The target is guanyl-specific ribonuclease Sa3 from Pseudomonadota, a member of an enzyme family that cuts RNA after guanosine.

Target sequence: MFWTGLVPSGSELRRALFKLGLATALASGLATVPALAKPPAAVEQAVALARLPAEAQTMHQLILGGGPFPYAKDGSVFGNFERRLPPRPRGQYREYTVTTPGARNRGARRIVCGGLPPTRPETCFYTDDHYASFRRIEP

The site spans a helix and nearby loops. The helix offers Glu55, Thr58, Gln61, Leu62 and Gly65. The loop that follows runs through Gly66, Gly67, Pro68, Phe69, Pro70, Tyr71 and Ala72, while Thr99 and the polar stretch of Arg104, Asn105 and Arg106 complete the surface.

Starting design, a 68-residue helical minibinder: QSDDEEERRNASMYMQFVPKLRRAAKKGDIEEMEKIFEEFVKKFPDPEIAKKIKQVFQKLRKQLKKGQ

Here is the predicted structure of the unmutated complex.
């Protein structure tokens, strides 16, 4: 039986060809780059906290201080169901509203922080498009 | 409904006054903190937000007295 699963796929051969592709690479950077490109992760360009809107900076301070928060929904669990952020155990992402001046609704600006305890998060992310994309906040 | 609009307005006011209180506290200026708190209560006397600002004010004041 040679289904083929053995014929396979030649996953080892694919890696060998990949390395041989490195040999033709002079474009070897191409072969290496794919491992660095993780579309589902929110590892887009990081943003310094000081370059975010003043409201985001204030919310970050409130997060570290444990509130109180301006919206009742602030500090609620963020499910990360679309997996745009790095995976974490259930309940370890929390979301916070970043006020948009002049808006008549909560707006699209949020901070999402991961890790425990919530007052010492391991990482925080900023979105200004209602969770469609994120930038990692550098304190 | 009007509750959602009020919540937005309350959040906007809260986000304006908390940083002022924190900056005054960082300078150790209790008189300025009291002035900011009184200004907030006069300008925006909503019970829910006033309660939150009072909590922040009292926490910062305790930290200053403990450090002074």

The binder meets the target with its first and third helices. Each round edits the best design so far, called the parent. All structures and outcomes here come from computational prediction, with no experiment to confirm them.

Round 1. What happens when A11I and M15T are made on the binder's first helix?

Prediction: The pair is predicted to impair binding. In the parent, Ala11 rests on the target's Pro70 and Tyr71, and Met15 reaches across Thr58, Met59, Leu62 and Pro70. The variant has no reliable placement on the target. Isoleucine may crowd a spot that suits a methyl group, or the short, polar threonine may cover too little of methionine's patch.

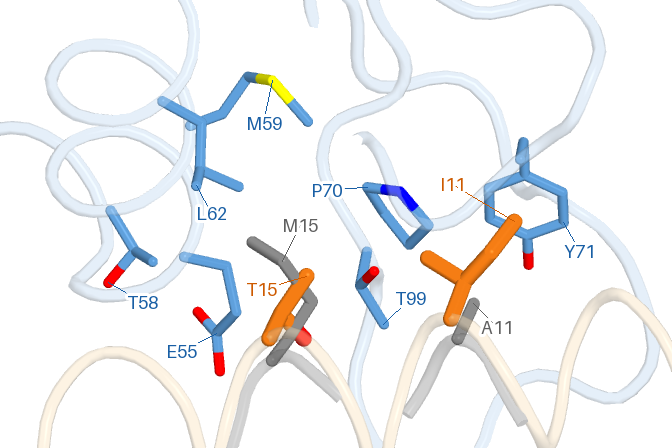
A11I and M15T overlaid near the target's Thr58, Leu62, Pro70 and Tyr71, with old side chains gray, new ones orange and target residues blue. Only one of the repeated predictions is pictured each time, with dashes for its possible hydrogen bonds; the text counts only contacts that most of the models share.

Round 2. How does the binder fare with A11H and Q55R?

Prediction: It scores below the parent. Histidine puts a ring where Ala11 sits against the target's Pro70 and Tyr71, while arginine adds length and charge where the third helix's Gln55 touches the target's Pro68. With no dependable pose to inspect, crowding at position 11 is only a guess.

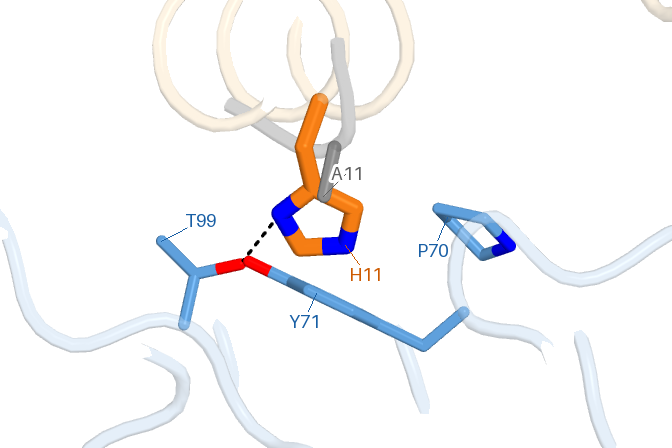
A11H beside the target's Pro70, Tyr71 and Thr99.

Round 3. What do E5A and Y14H do together?

Prediction: The predicted effect is negative. The binder's Glu5 forms a salt bridge with the target's Arg104, which alanine cannot make. Its Tyr14 lies on the target's Pro70 and hydrogen-bonds to the backbone of Pro68. Histidine is also aromatic but may be too short to do both jobs, although the variant's position is too uncertain to tell.

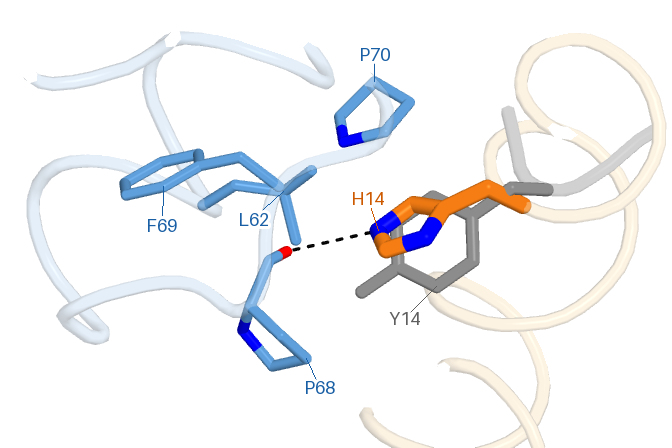
Y14H near the target's Leu62, Pro68, Phe69 and Pro70.

Round 4. What comes of pairing E5Q with V18A?

Prediction: These edits are predicted to be damaging. Glutamine keeps the shape of the binder's Glu5 but drops the charge that pairs with the target's Arg104. Val18 only grazes the target's Leu62, so trimming it might matter more to the binder's own packing. No convincing complex emerges to separate these explanations.

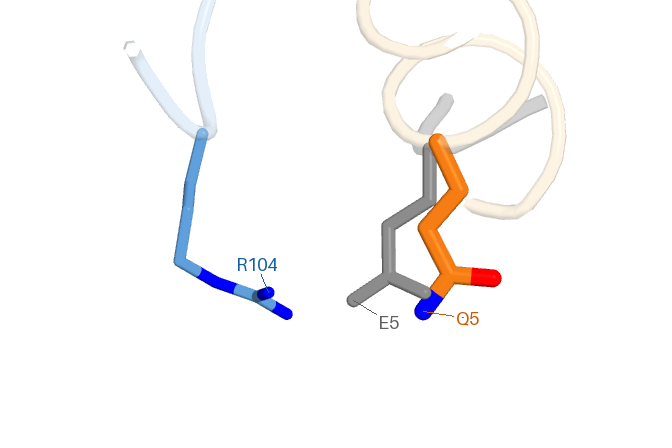
E5Q overlaid next to the target's Arg104.

Round 5. Where do A11T and V56A leave the design?

Prediction: They leave it scoring below the parent, and without a well-defined pose. Threonine brings a branch and a hydroxyl to the spot where Ala11 meets the target's Pro70 and Tyr71. Alanine shortens the binder's Val56, which leans on the target's Pro68. Either edit could spoil the fit around the prolines, and the starting design remains the parent.

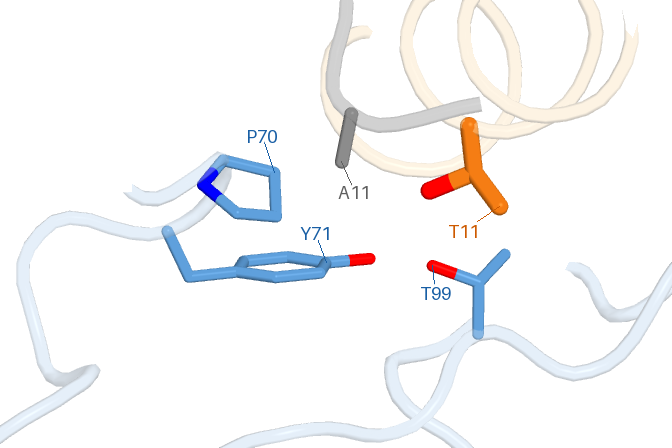
A11T overlaid by the target's Pro70, Tyr71 and Thr99.

Round 6. What is the effect of R8S with M15I?

Prediction: The combination is predicted to improve binding greatly. The binder's Arg8 lies along the target's Tyr71, Arg104 and Asn105. Serine leaves Tyr71, keeps the other contacts and hydrogen-bonds to the backbone of Ala103 and Asn105. Ile15 holds on to the target's Thr58 and Pro70, trading Met59 and Leu62 for Glu55. The binder's Glu5 also settles against the target's Arg104.

A small polar residue and a compact hydrophobic one may let the helix seat better, but their shares of the gain cannot be separated. Both edits carry forward into the new parent.

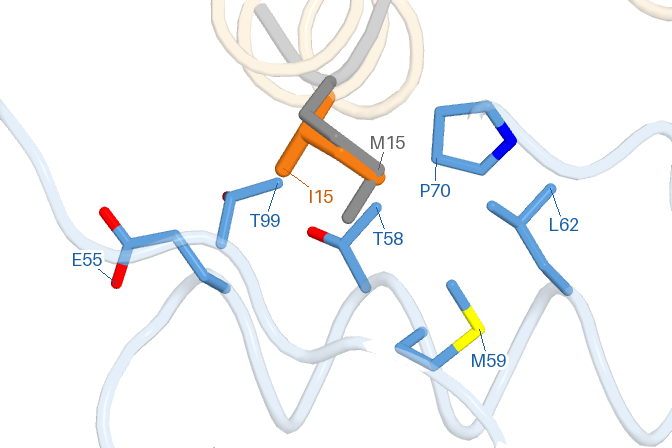
M15I among the target's Glu55, Thr58, Met59, Leu62 and Pro70.

Round 7. How do S8A and Y14N play out?

Prediction: The variant scores far below the parent. Alanine lacks the hydroxyl with which Ser8 can bond to the target's backbone at Ala103 and Asn105. Asparagine removes the ring that Tyr14 lays over the target's Pro68 and Pro70. Aromatic rings pack well on proline, so that loss could be costly, but there is no trustworthy pose to confirm it.

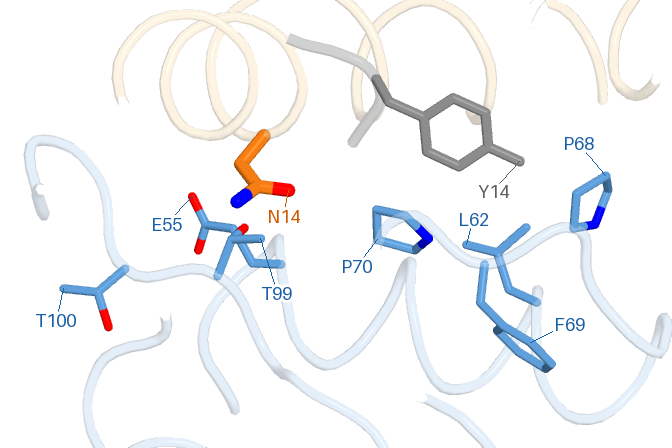
Y14N overlaid near the target's Leu62, Pro68, Phe69 and Pro70.

Round 8. What follows from E5W and S12K?

Prediction: The predicted effect is strongly negative. Trp5 still lies against the target's Arg104, with a hydrogen bond between their backbones, but the salt bridge is gone. Lys12 packs on the target's Thr99, which Ser12 only brushes, and the binder's Val56 gains contact with the target's Pro68. Meanwhile, the binder's Ser8 stops packing on Arg104, and its Arg22 loses a hydrogen bond to the target's Gln61.

Both edits remove a negative charge or add a positive one near an arginine-bearing loop, which may be unfavorable. Their added bulk could also disturb the fit.

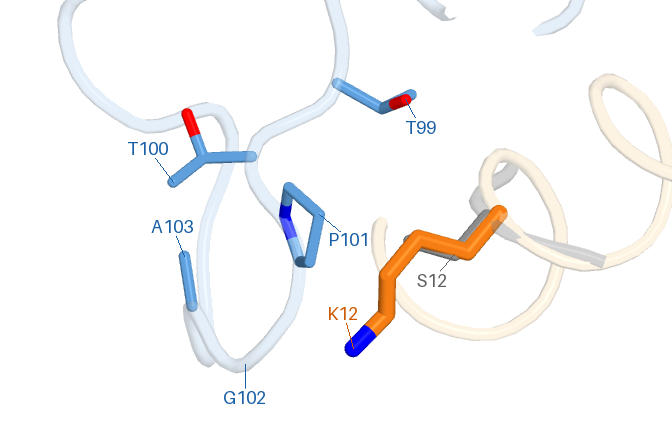
S12K beside the target's loop from Thr99 to Ala103.

Round 9. What about Y14I together with R22K?

Prediction: These edits are predicted to impair binding severely. Isoleucine is hydrophobic, but has neither the flat face that Tyr14 presents to the target's prolines nor a hydroxyl for the Pro68 backbone. Lysine keeps the charge of the binder's Arg22, yet may not reproduce its packing and hydrogen bond with the target's Gln61. The model cannot settle on a pose, so both explanations are tentative.

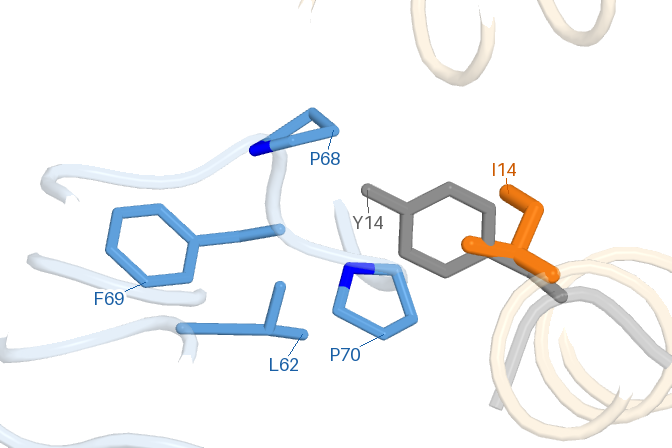
Y14I by the target's Leu62, Pro68, Phe69 and Pro70.

Round 10. How does the design respond to S8D and R22F?

Prediction: The pair is predicted to be advantageous. Asp8 gives up serine's bonds to the target's backbone and instead hydrogen-bonds to Tyr71, packing on that ring and on Asn105. Phe22 loses arginine's hydrogen bond but covers the target's Gln61 and Leu62, plausibly a good match for the leucine's nonpolar surface.

Elsewhere, the binder's Glu7 bonds to the backbone of the target's Ala72, while its Tyr14 and Val56 pick up the target's Phe69 and Pro68, respectively. Glu5 lets go of the target's Arg104 altogether, so that salt bridge appears dispensable here. This variant becomes the parent, with Asp8, Ile15 and Phe22.

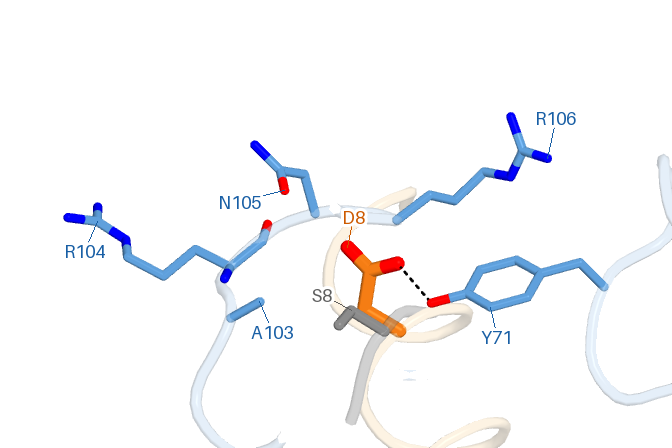
S8D among the target's Tyr71, Arg104, Asn105 and Arg106.

Round 11. What do D8W and K52V bring?

Prediction: The result scores well below the parent and has no credible docking position. Tryptophan places a large ring system where Asp8 fits between the target's Tyr71 and Asn105. On the third helix, Lys52 runs along the target's Pro68 and hydrogen-bonds to the backbone of Phe69 and Pro70. Valine's side chain cannot make those bonds, so either edit could be responsible.

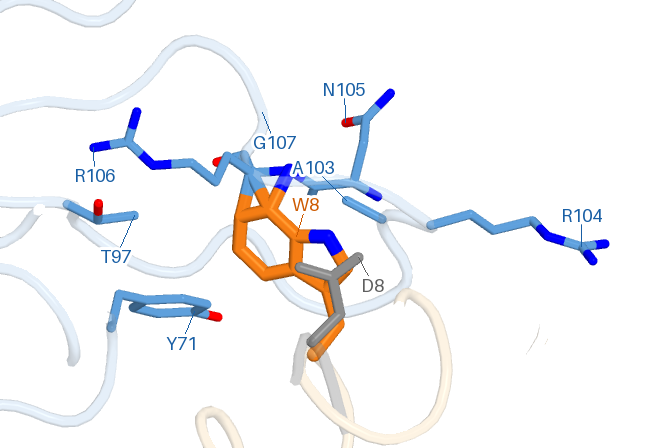
D8W near the target's Tyr71 and the loop from Ala103 to Gly107.

Round 12. What happens with D8R and V41A?

Prediction: Together they are predicted to be tolerated, scoring about level with the parent, which stays in place. Arg8 exchanges aspartate's hold on the target's Tyr71 for a hydrogen bond to the Ala103 backbone and packs along Arg104 and Asn105. The binder's Tyr14 adds contact with the target's Leu62. Position 41, on the second helix, stays off the interface with either side chain.

The charge reversal suggests that position 8 needs a hydrogen-bonding partner more than a particular charge. It also hints that Ile15 and Phe22 matter to the earlier gains, since the starting design has Arg8 too.

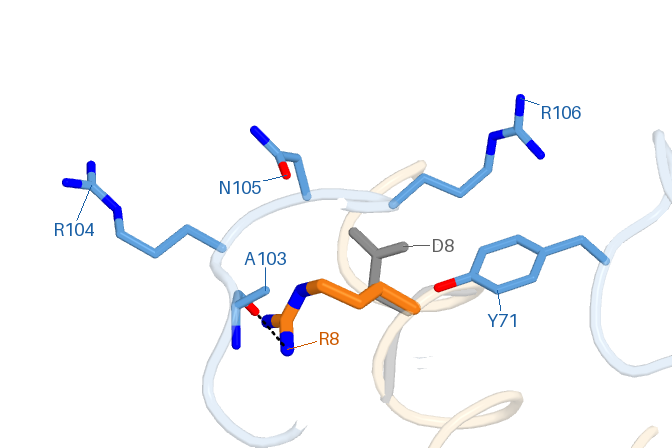
D8R alongside the target's Tyr71, Ala103, Arg104 and Asn105.

Round 13. How do E7W and K59T fare?

Prediction: They are predicted to be highly damaging. The binder's Glu7 rests on the target's Tyr71 and bonds to the Ala72 backbone, while its Lys59 bonds to the backbone of the target's Gly65 and Gly67. Tryptophan cannot mimic a carboxylate, and threonine is probably too short to reach the glycines. These losses at opposite ends of the loop are inferred, as the variant's placement is unresolved.

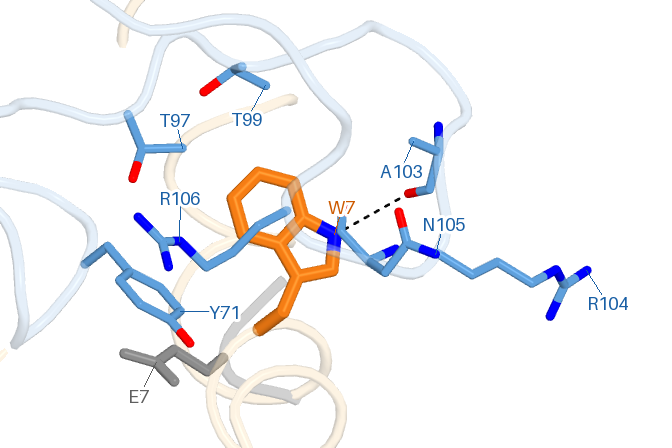
E7W near the target's Tyr71, Thr99, Arg104 and Asn105.

Round 14. What is the outcome of E7D with V56P?

Prediction: The predicted effect is negative. The shorter Asp7 loses the bond to the target's Ala72 and scarcely reaches Tyr71. Pro56, likely to strain its helix, leaves the target's Pro68 for Phe2 and Trp3 as the binder shifts.

The binder's Asp8, Phe17 and Val18 find new contacts with the target's Asn105 backbone, Trp3 and Leu62, respectively. These do not seem to repay the lost packing of Asp8 on Tyr71, Phe22 on Leu62 and Lys52 on Pro68.

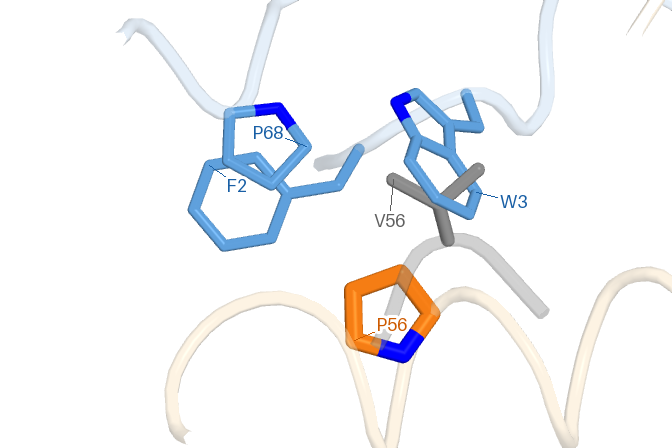
V56P in an overlay with the target's Phe2, Trp3 and Pro68.

Round 15. What results from P19S and V56G?

Prediction: This pairing is predicted to impair binding. Ser19 keeps proline's contact with the target's Thr58 and adds a hydrogen bond to it. Gly56, however, has no side chain for the target's Pro68 and only skims Trp3.

The binder moves, with its Asp8, Val18 and Leu21 reaching the target's Asn105 backbone, Leu62 and Trp3, respectively. Its Glu7 and Lys52 lose their bonds to the target's backbone at Ala72, Phe69 and Pro70. A weaker grip on that loop may outweigh the additions.

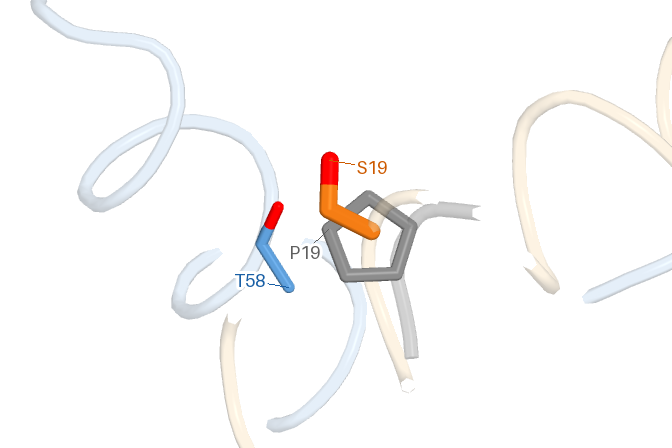
P19S in an overlay with the target's Thr58.

Round 16. What do Y14W and K52D do to the complex?

Prediction: The variant scores far below the parent. Trp14 preserves tyrosine's bond to the target's Pro68 backbone and its packing on both prolines, though it loses Phe69. Asp52 makes no lasting contact, plausibly because a short, negative side chain cannot replace lysine as a donor to backbone carbonyls.

In the altered pose, the binder's Gln55 and Val56 leave the target's Pro68, and its Phe22 leaves Leu62. Asp8 gains a bond to the target's Asn105 backbone and Val18 reaches Leu62. The third helix's retreat points toward K52D, although the larger ring at position 14 could contribute.

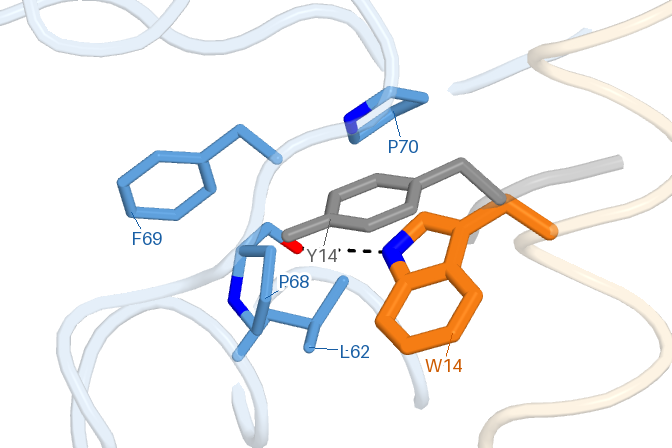
Y14W in an overlay with the target's Leu62, Pro68, Phe69 and Pro70.

The best design overall comes from round 10 and differs from the start by R8D, M15I and R22F. It scores far above the starting design, with a confidently predicted interface.

Final sequence: QSDDEEEDRNASMYIQFVPKLFRAAKKGDIEEMEKIFEEFVKKFPDPEIAKKIKQVFQKLRKQLKKGQ

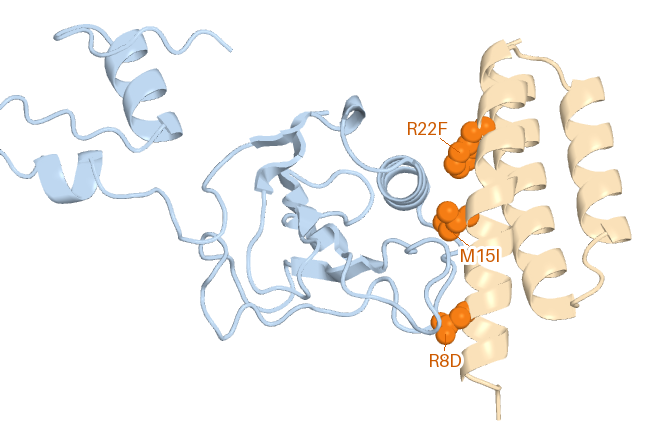
The whole final complex, with the target pale blue, the binder pale orange and the side chains changed by R8D, M15I and R22F as orange spheres.

So what does this target want? The predictions favor a binder that holds the loop from Gly65 to Ala72 with two helices. On the first, they favor a small Ala11 against the target's Pro70 and Tyr71, an aromatic, hydrogen-bonding Tyr14 over the prolines, and Glu7 with enough length to reach the Ala72 backbone. Position 8 suits a polar side chain, with aspartate and arginine scoring alike. Hydrophobic Ile15, Pro19 and Phe22 extend the interface along the target's helix. On the third binder helix, Gln55 and Val56 cover the target's Pro68, while the long Lys52 and Lys59 supply hydrogen bonds to the loop's backbone.

The predictions argue against enlarging Ala11, replacing Tyr14, shortening either lysine, swapping Val56 for alanine, glycine or proline, and putting tryptophan at positions 5, 7 or 8. Because every edit comes with a partner, these are patterns across rounds, and no single substitution is tested alone. New contacts elsewhere do not appear to compensate when the hold on the target's proline-bearing loop slips.